# Minibinder mutations against a plasmid stabilization system protein

The target was a plasmid stabilization system protein from a termite gut metagenome.

Target sequence: MVVEWSDVAKDDLKQITRYLENNWSAKVVNKFARNMDKEVDRITLFPCAFPVVHRKKDVRSCDVRRCVVSKINSIYYSVKENTILILAIIDNRQSSSPYT

Starting binder sequence: MARKEYEYRAPKEGYAYADLSMIIEPDKEEPGYYNVDIDIAFRDNNGKVLKRVPMDVLVDRERLDDILRDFFALAQ

This is the structural model for those sequences.
Amino acid sequence: MVVEWSDVAKDDLKQITRYLENNWSAKVVNKFARNMDKEVDRITLFPCAFPVVHRKKDVRSCDVRRCVVSKINSIYYSVKENTILILAIIDNRQSSSPYT
Amino acid sequence: MARKEYEYRAPKEGYAYADLSMIIEPDKEEPGYYNVDIDIAFRDNNGKVLKRVPMDVLVDRERLDDILRDFFALAQ
Repeated sequence: MVVEWSDVAKDDLKQITRYLENNWSAKVVNKFARNMDKEVDRITLFPCAFPVVHRKKDVRSCDVRRCVVSKINSIYYSVKENTILILAIIDNRQSSSPYT
Repeated sequence: MARKEYEYRAPKEGYAYADLSMIIEPDKEEPGYYNVDIDIAFRDNNGKVLKRVPMDVLVDRERLDDILRDFFALAQ
């Protein structure tokens, strides 16, 4: 499987990392990075293990799945053929419905 | 369904091989759900673990079927 990151997900990662650097410690930043790496590895090996949170509406769209990272953030991704697209990284407290 | 266990060893690019294990059990409290315990260890030629990907999930039958498909594809 190939992992690709959307521009939105790249920006989300940058924003979260900058927030943690500015408001917490290097230890917190490193733990966040390790947790993200761990969950991306799990998604890559088992792309269908995590719940669908937005069902595709036609054959051209893909189901959106959610992988919770340390109860604080979630990775939203889709799977198409041999590609995993990381769509967003969202704080669990900000939205009850990702992709609203 | 009864408890099921799977163990495989498969070559993996960038590693000498991976050891893959999976245990599936029906959940005792949530009907129609299954506890799935997965452990994948990527090893060098001396058997040293270079990377390990453990995963424990509680899933319904649909997601269990998806996990099974992914697991056996990795075991090829």

All structures and effects described here are a structural model's predictions, plausible but untested by experiment.

1. The D70W variant was predicted to bind far less tightly than the starting design. Asp70, on the binder's helix, had rested against target Phe46. The tryptophan also reached target Met1, Pro47 and Cys48, so its bulk may have crowded the site rather than filled it.

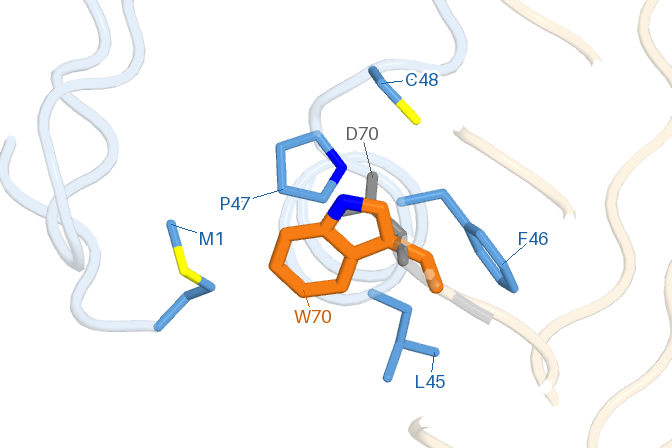
D70W, with the old side chain in gray, the new one in orange, and target Met1, Leu45, Phe46, Pro47 and Cys48 in blue. The close-ups each come from a single predicted structure, whose polar contacts are dashed; some don't hold up in repeat predictions, and the text doesn't count them.

2. In predicted binding, the D70E variant was improved, and it became the current lead. One methylene longer than aspartate, the glutamate kept the contact with target Phe46, extended to Pro47 and Cys48, and hydrogen-bonded to the Cys48 backbone. The extra length apparently brought the same acidic group within reach of this loop.

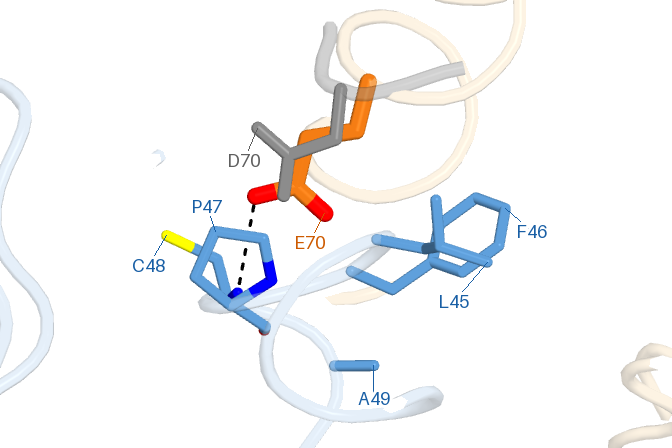
D70E beside target Phe46, Pro47 and Cys48.

3. When A16Q and L20M were introduced, modelled binding stayed about the same, and neither was kept. Both positions lay on the binder's second strand and had no lasting contact with the target before or after mutation.

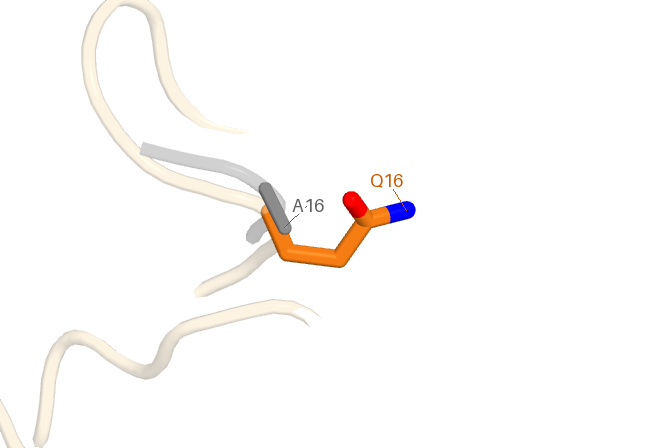
A16Q, with no target residue near enough to be drawn.

4. Swapping in V57L and L68K gave a stronger predicted binder, and both were carried forward. On the binder's fourth strand, Val57 had only grazed target Phe50, while Leu57 brushed Ala49 as well. Helix position 68 made no stable target contact with either side chain. Elsewhere, binder Lys51 took over from Val53 in packing against target Asp41. These small shifts did not clearly explain the gain, and neither mutation could be credited alone.

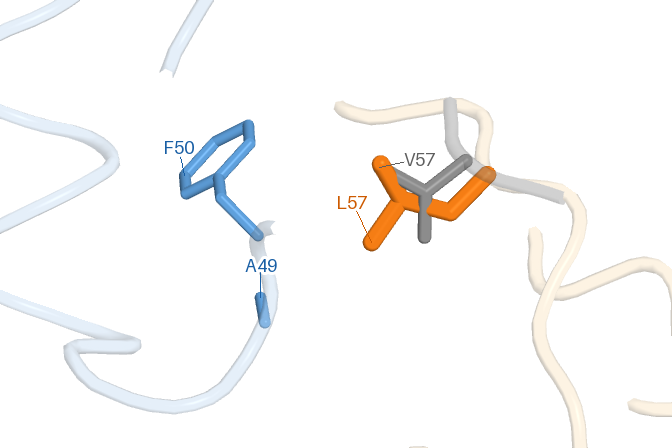
V57L beside target Ala49 and Phe50.

5. With E70Y, computed binding stayed roughly level, and the current lead kept Glu70. Tyrosine covered target Phe46, Pro47 and Cys48 as glutamate had, but without the backbone hydrogen bond. Packing by the ring may have made up for that loss.

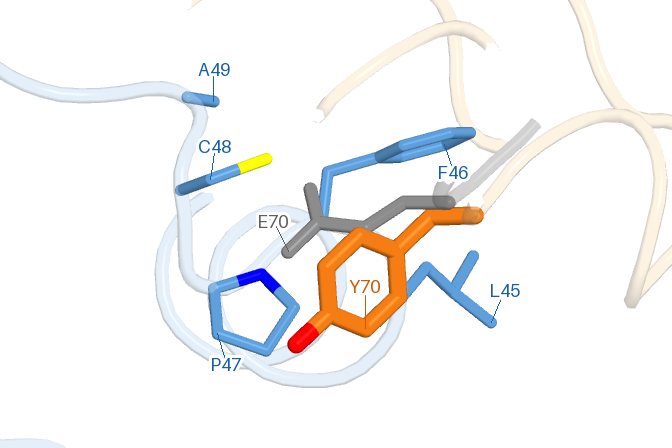
E70Y with target Leu45 through Ala49.

6. Versus the current lead, V53E was predicted to bind far worse. Val53, on the binder's fourth strand, had lain against target Arg42 and Leu45. Glutamate formed a salt bridge with Arg42 but also sat close to the negative charge of target Asp41, and binder Lys51 and Met55 lost some packing. Repulsion probably outweighed the new ion pair.

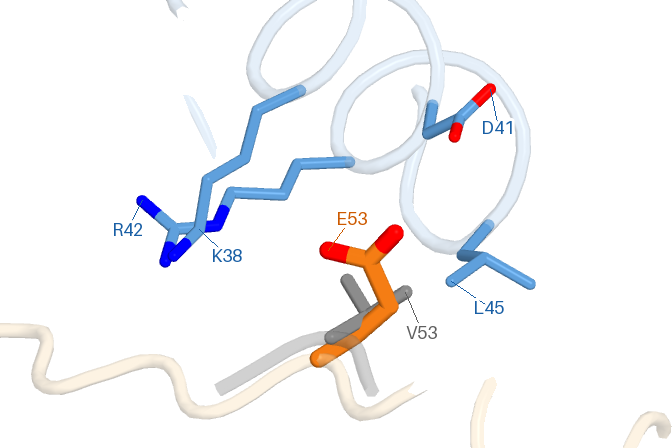
V53E near target Lys38, Asp41, Arg42 and Leu45.

7. The variant combining R63F and I67F was expected to bind far less tightly than the current lead. On the binder's helix, Arg63 had hydrogen-bonded to the backbone of target Ala49 and touched Pro51, while Ile67 had nestled against target Phe46 and Ala49. The variant could not be placed reliably on the target, so its contacts were unknown. The rings may have been too bulky, but their effects could not be separated.

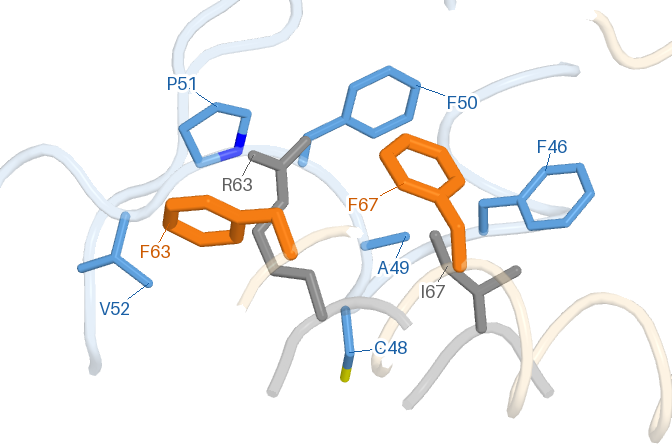
R63F and I67F with target residues including Phe46, Ala49, Phe50 and Pro51.

8. In modelled binding, the E70W variant was severely impaired. Tryptophan retained contact with target Phe46, Pro47 and Cys48, lost the hydrogen bond and again reached Met1. Tyrosine had lost that bond without evident cost, which pointed to the size or shape of the indole as the problem.

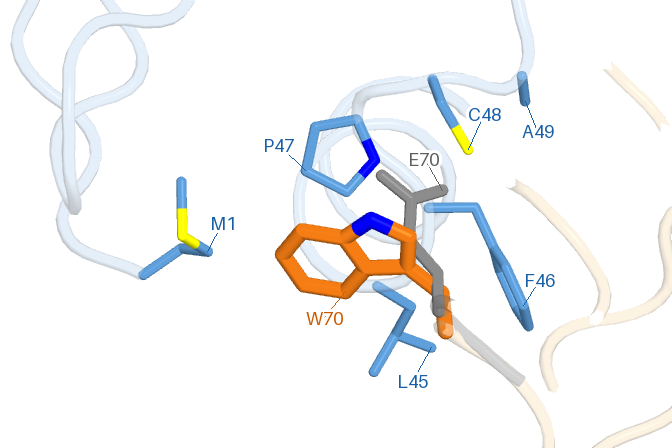
E70W beside target Met1, Phe46, Pro47 and Cys48.

9. When P54D and E70L were introduced, predicted binding weakened. On the binder's fourth strand, Asp54 kept the backbone hydrogen bond to target Arg42 and added a salt bridge to it. Binder Leu70 touched only target Phe46, giving up Pro47 and Cys48, and binder Arg63 and Ile67 also lost some packing. The losses along the target loop plausibly dominated, though neither mutation was tested alone.

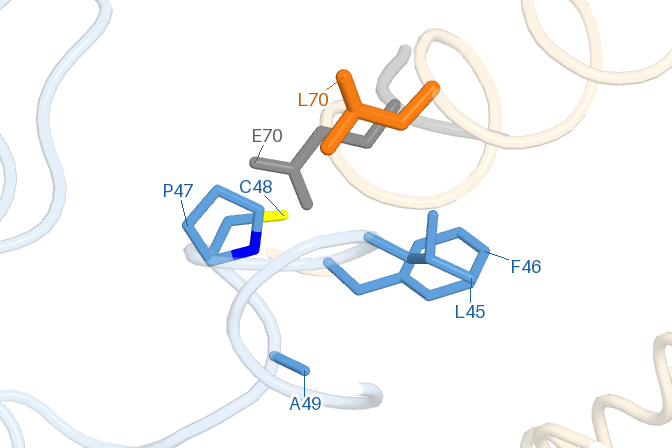
E70L with target Leu45 through Ala49.

10. Swapping in D66N made the design a stronger binder in the prediction, and it became the current lead. Asp66, on the binder's helix, had simply leaned on target Cys48, whereas asparagine also hydrogen-bonded to its backbone. An amide can donate a hydrogen bond and a charged carboxylate cannot, which likely accounted for the gain.

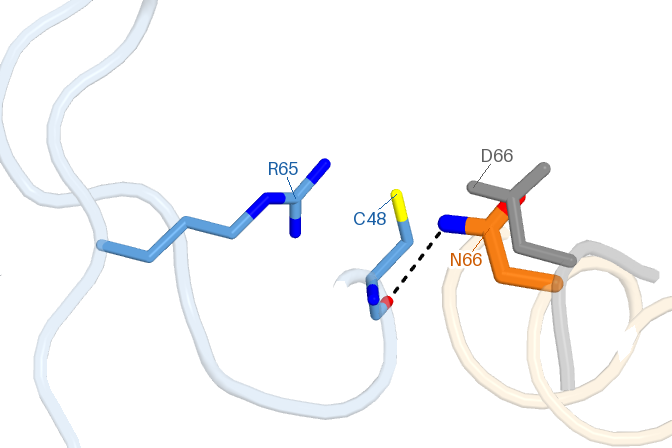
D66N near target Cys48 and Arg65.

11. With E70A, computed binding went down. Alanine still touched target Phe46 but was too short to reach Pro47 or Cys48, and its methyl group could not replace the glutamate's hydrogen bond.

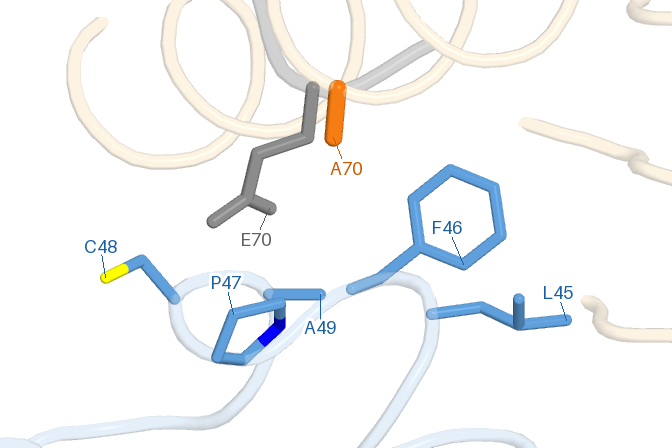
E70A beside target Phe46, Pro47 and Cys48.

12. Versus the current lead, E70K bound far worse in the model. Of the glutamate's contacts, lysine kept only target Phe46, and binder Asn66 also lost its hydrogen bond to target Cys48. This knock-on loss may explain why lysine cost more than alanine.

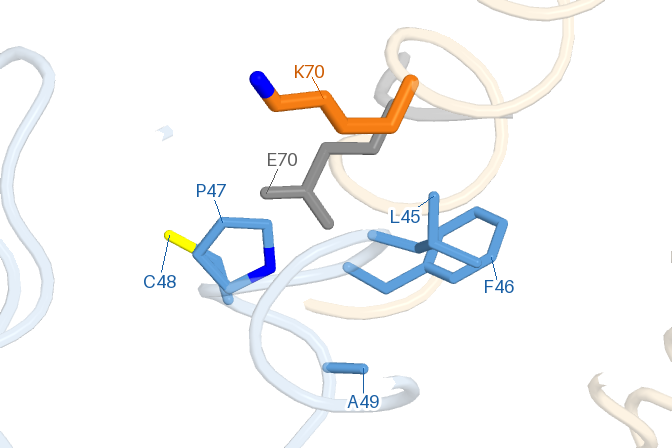
E70K with target Leu45 through Ala49.

13. The variant carrying V53Y and E62Q was predicted to bind less tightly than the current lead. Tyrosine kept the valine's contacts with target Asp41, Arg42 and Leu45, reached Lys38 and hydrogen-bonded to Asp41. However, binder Lys51 lost its salt bridge to target Asp41, and binder Phe42 came away from target Leu45. On the binder's helix, neutral Gln62 gave up the salt bridge that Glu62 had made with target Arg55. Either mutation could have caused the decline.

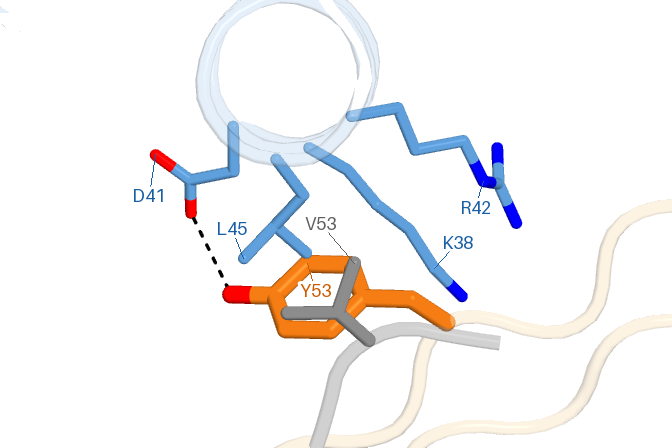
V53Y near target Lys38, Asp41, Arg42 and Leu45.

14. In predicted binding, the I67E variant was badly impaired. Binder Ile67 had sat against target Phe46 and Ala49, and with glutamate there no dependable binding arrangement emerged. Burying a charge against these nonpolar residues was probably too costly.

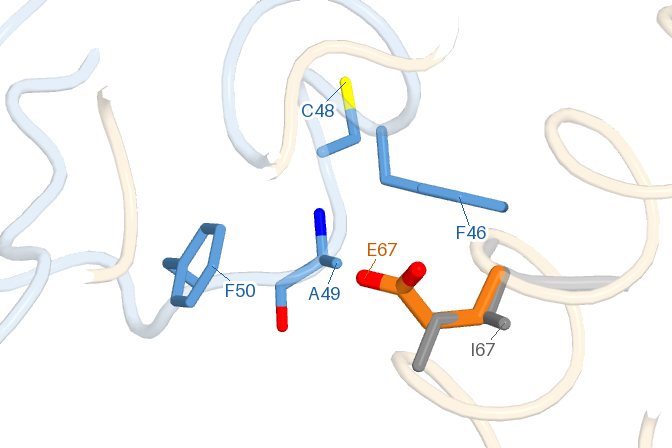
I67E, laid onto the earlier design's pose, with target Phe46, Cys48, Ala49 and Phe50.

15. When E70M was introduced, modelled binding weakened sharply. Like lysine, methionine touched only target Phe46, and the hydrogen bonds from binder positions 66 and 70 to target Cys48 disappeared. Since methionine is neutral, the shared failure to engage the loop seemed a better explanation than charge reversal alone.

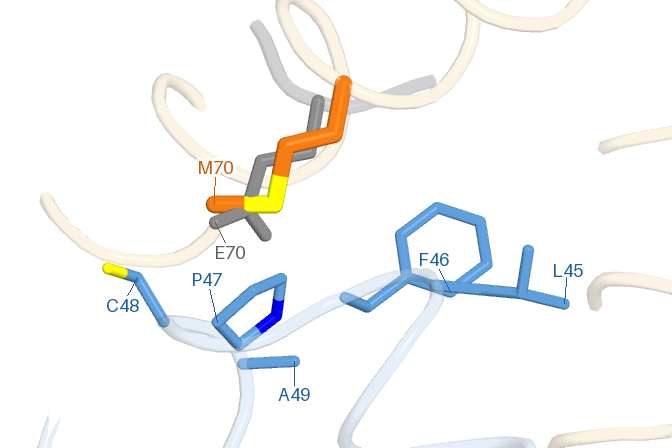
E70M beside target Phe46, Pro47 and Cys48.

16. Swapping in R63V left a weaker predicted binder. Binder Arg63 had stretched along target Phe50 and Pro51 and hydrogen-bonded to the Ala49 backbone. Valine merely touched Ala49, apparently lacking both the reach and the hydrogen-bond donor that suited this spot.

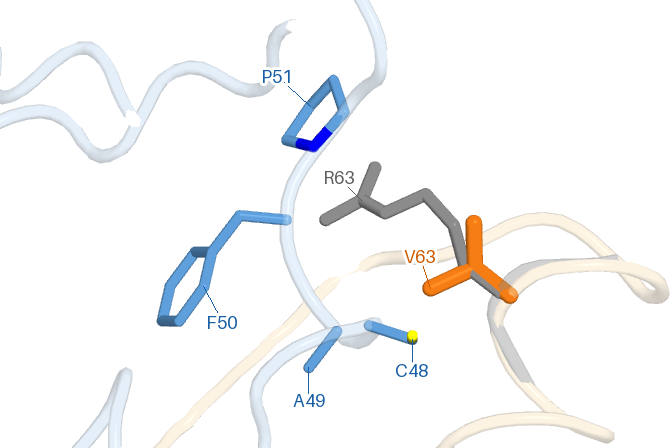
R63V near target Cys48, Ala49, Phe50 and Pro51.

17. With P54W, computed binding stayed about where it was, and the current lead kept Pro54. Both residues hydrogen-bonded to target Arg42 through the binder's backbone, which probably explained why so different a side chain mattered little.

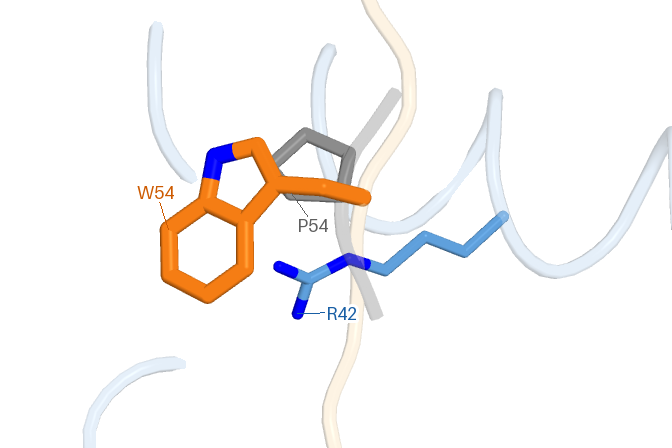
P54W beside target Arg42.

The best design overall carried V57L, D66N, L68K and D70E. It was predicted to bind far better than the starting design, and its interface was modelled with confidence.

Final binder sequence: MARKEYEYRAPKEGYAYADLSMIIEPDKEEPGYYNVDIDIAFRDNNGKVLKRVPMDLLVDRERLDNIKREFFALAQ

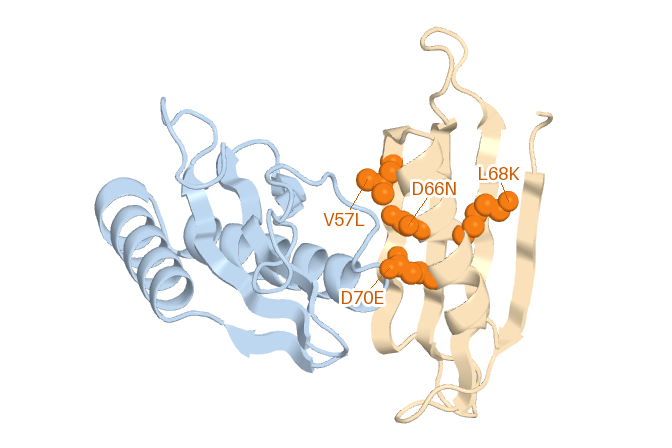
The final complex, with the target in pale blue, the binder in pale orange and the side chains that differ from the start as orange spheres.

Overall, the predictions favored a nonpolar surface around target Leu45 and Phe46, supplied by binder Ile38, Ile40, Phe42, Val53, Met55, Ile67, Phe71 and Leu74. Of these, only positions 53 and 67 were varied, and no variant there improved on the original branched aliphatic side chains. Around this core, binder Lys51 and Glu62 formed salt bridges with target Asp41 and Arg55, and position 54 held target Arg42 through the main chain, accepting either proline or tryptophan.

The predictions also favored polar side chains on the binder's helix that reached the backbone of the target loop: arginine at 63 for Ala49, and asparagine at 66 and glutamate at 70 for Cys48. Tyrosine was a comparable alternative at 70, though it was tried only before D66N. They disfavored glutamate at 53 or 67, paired phenylalanines at 63 and 67, valine at 63, and tryptophan, lysine, methionine or alanine at 70. Added contacts did not improve predicted binding when they came with excess bulk or a like charge nearby.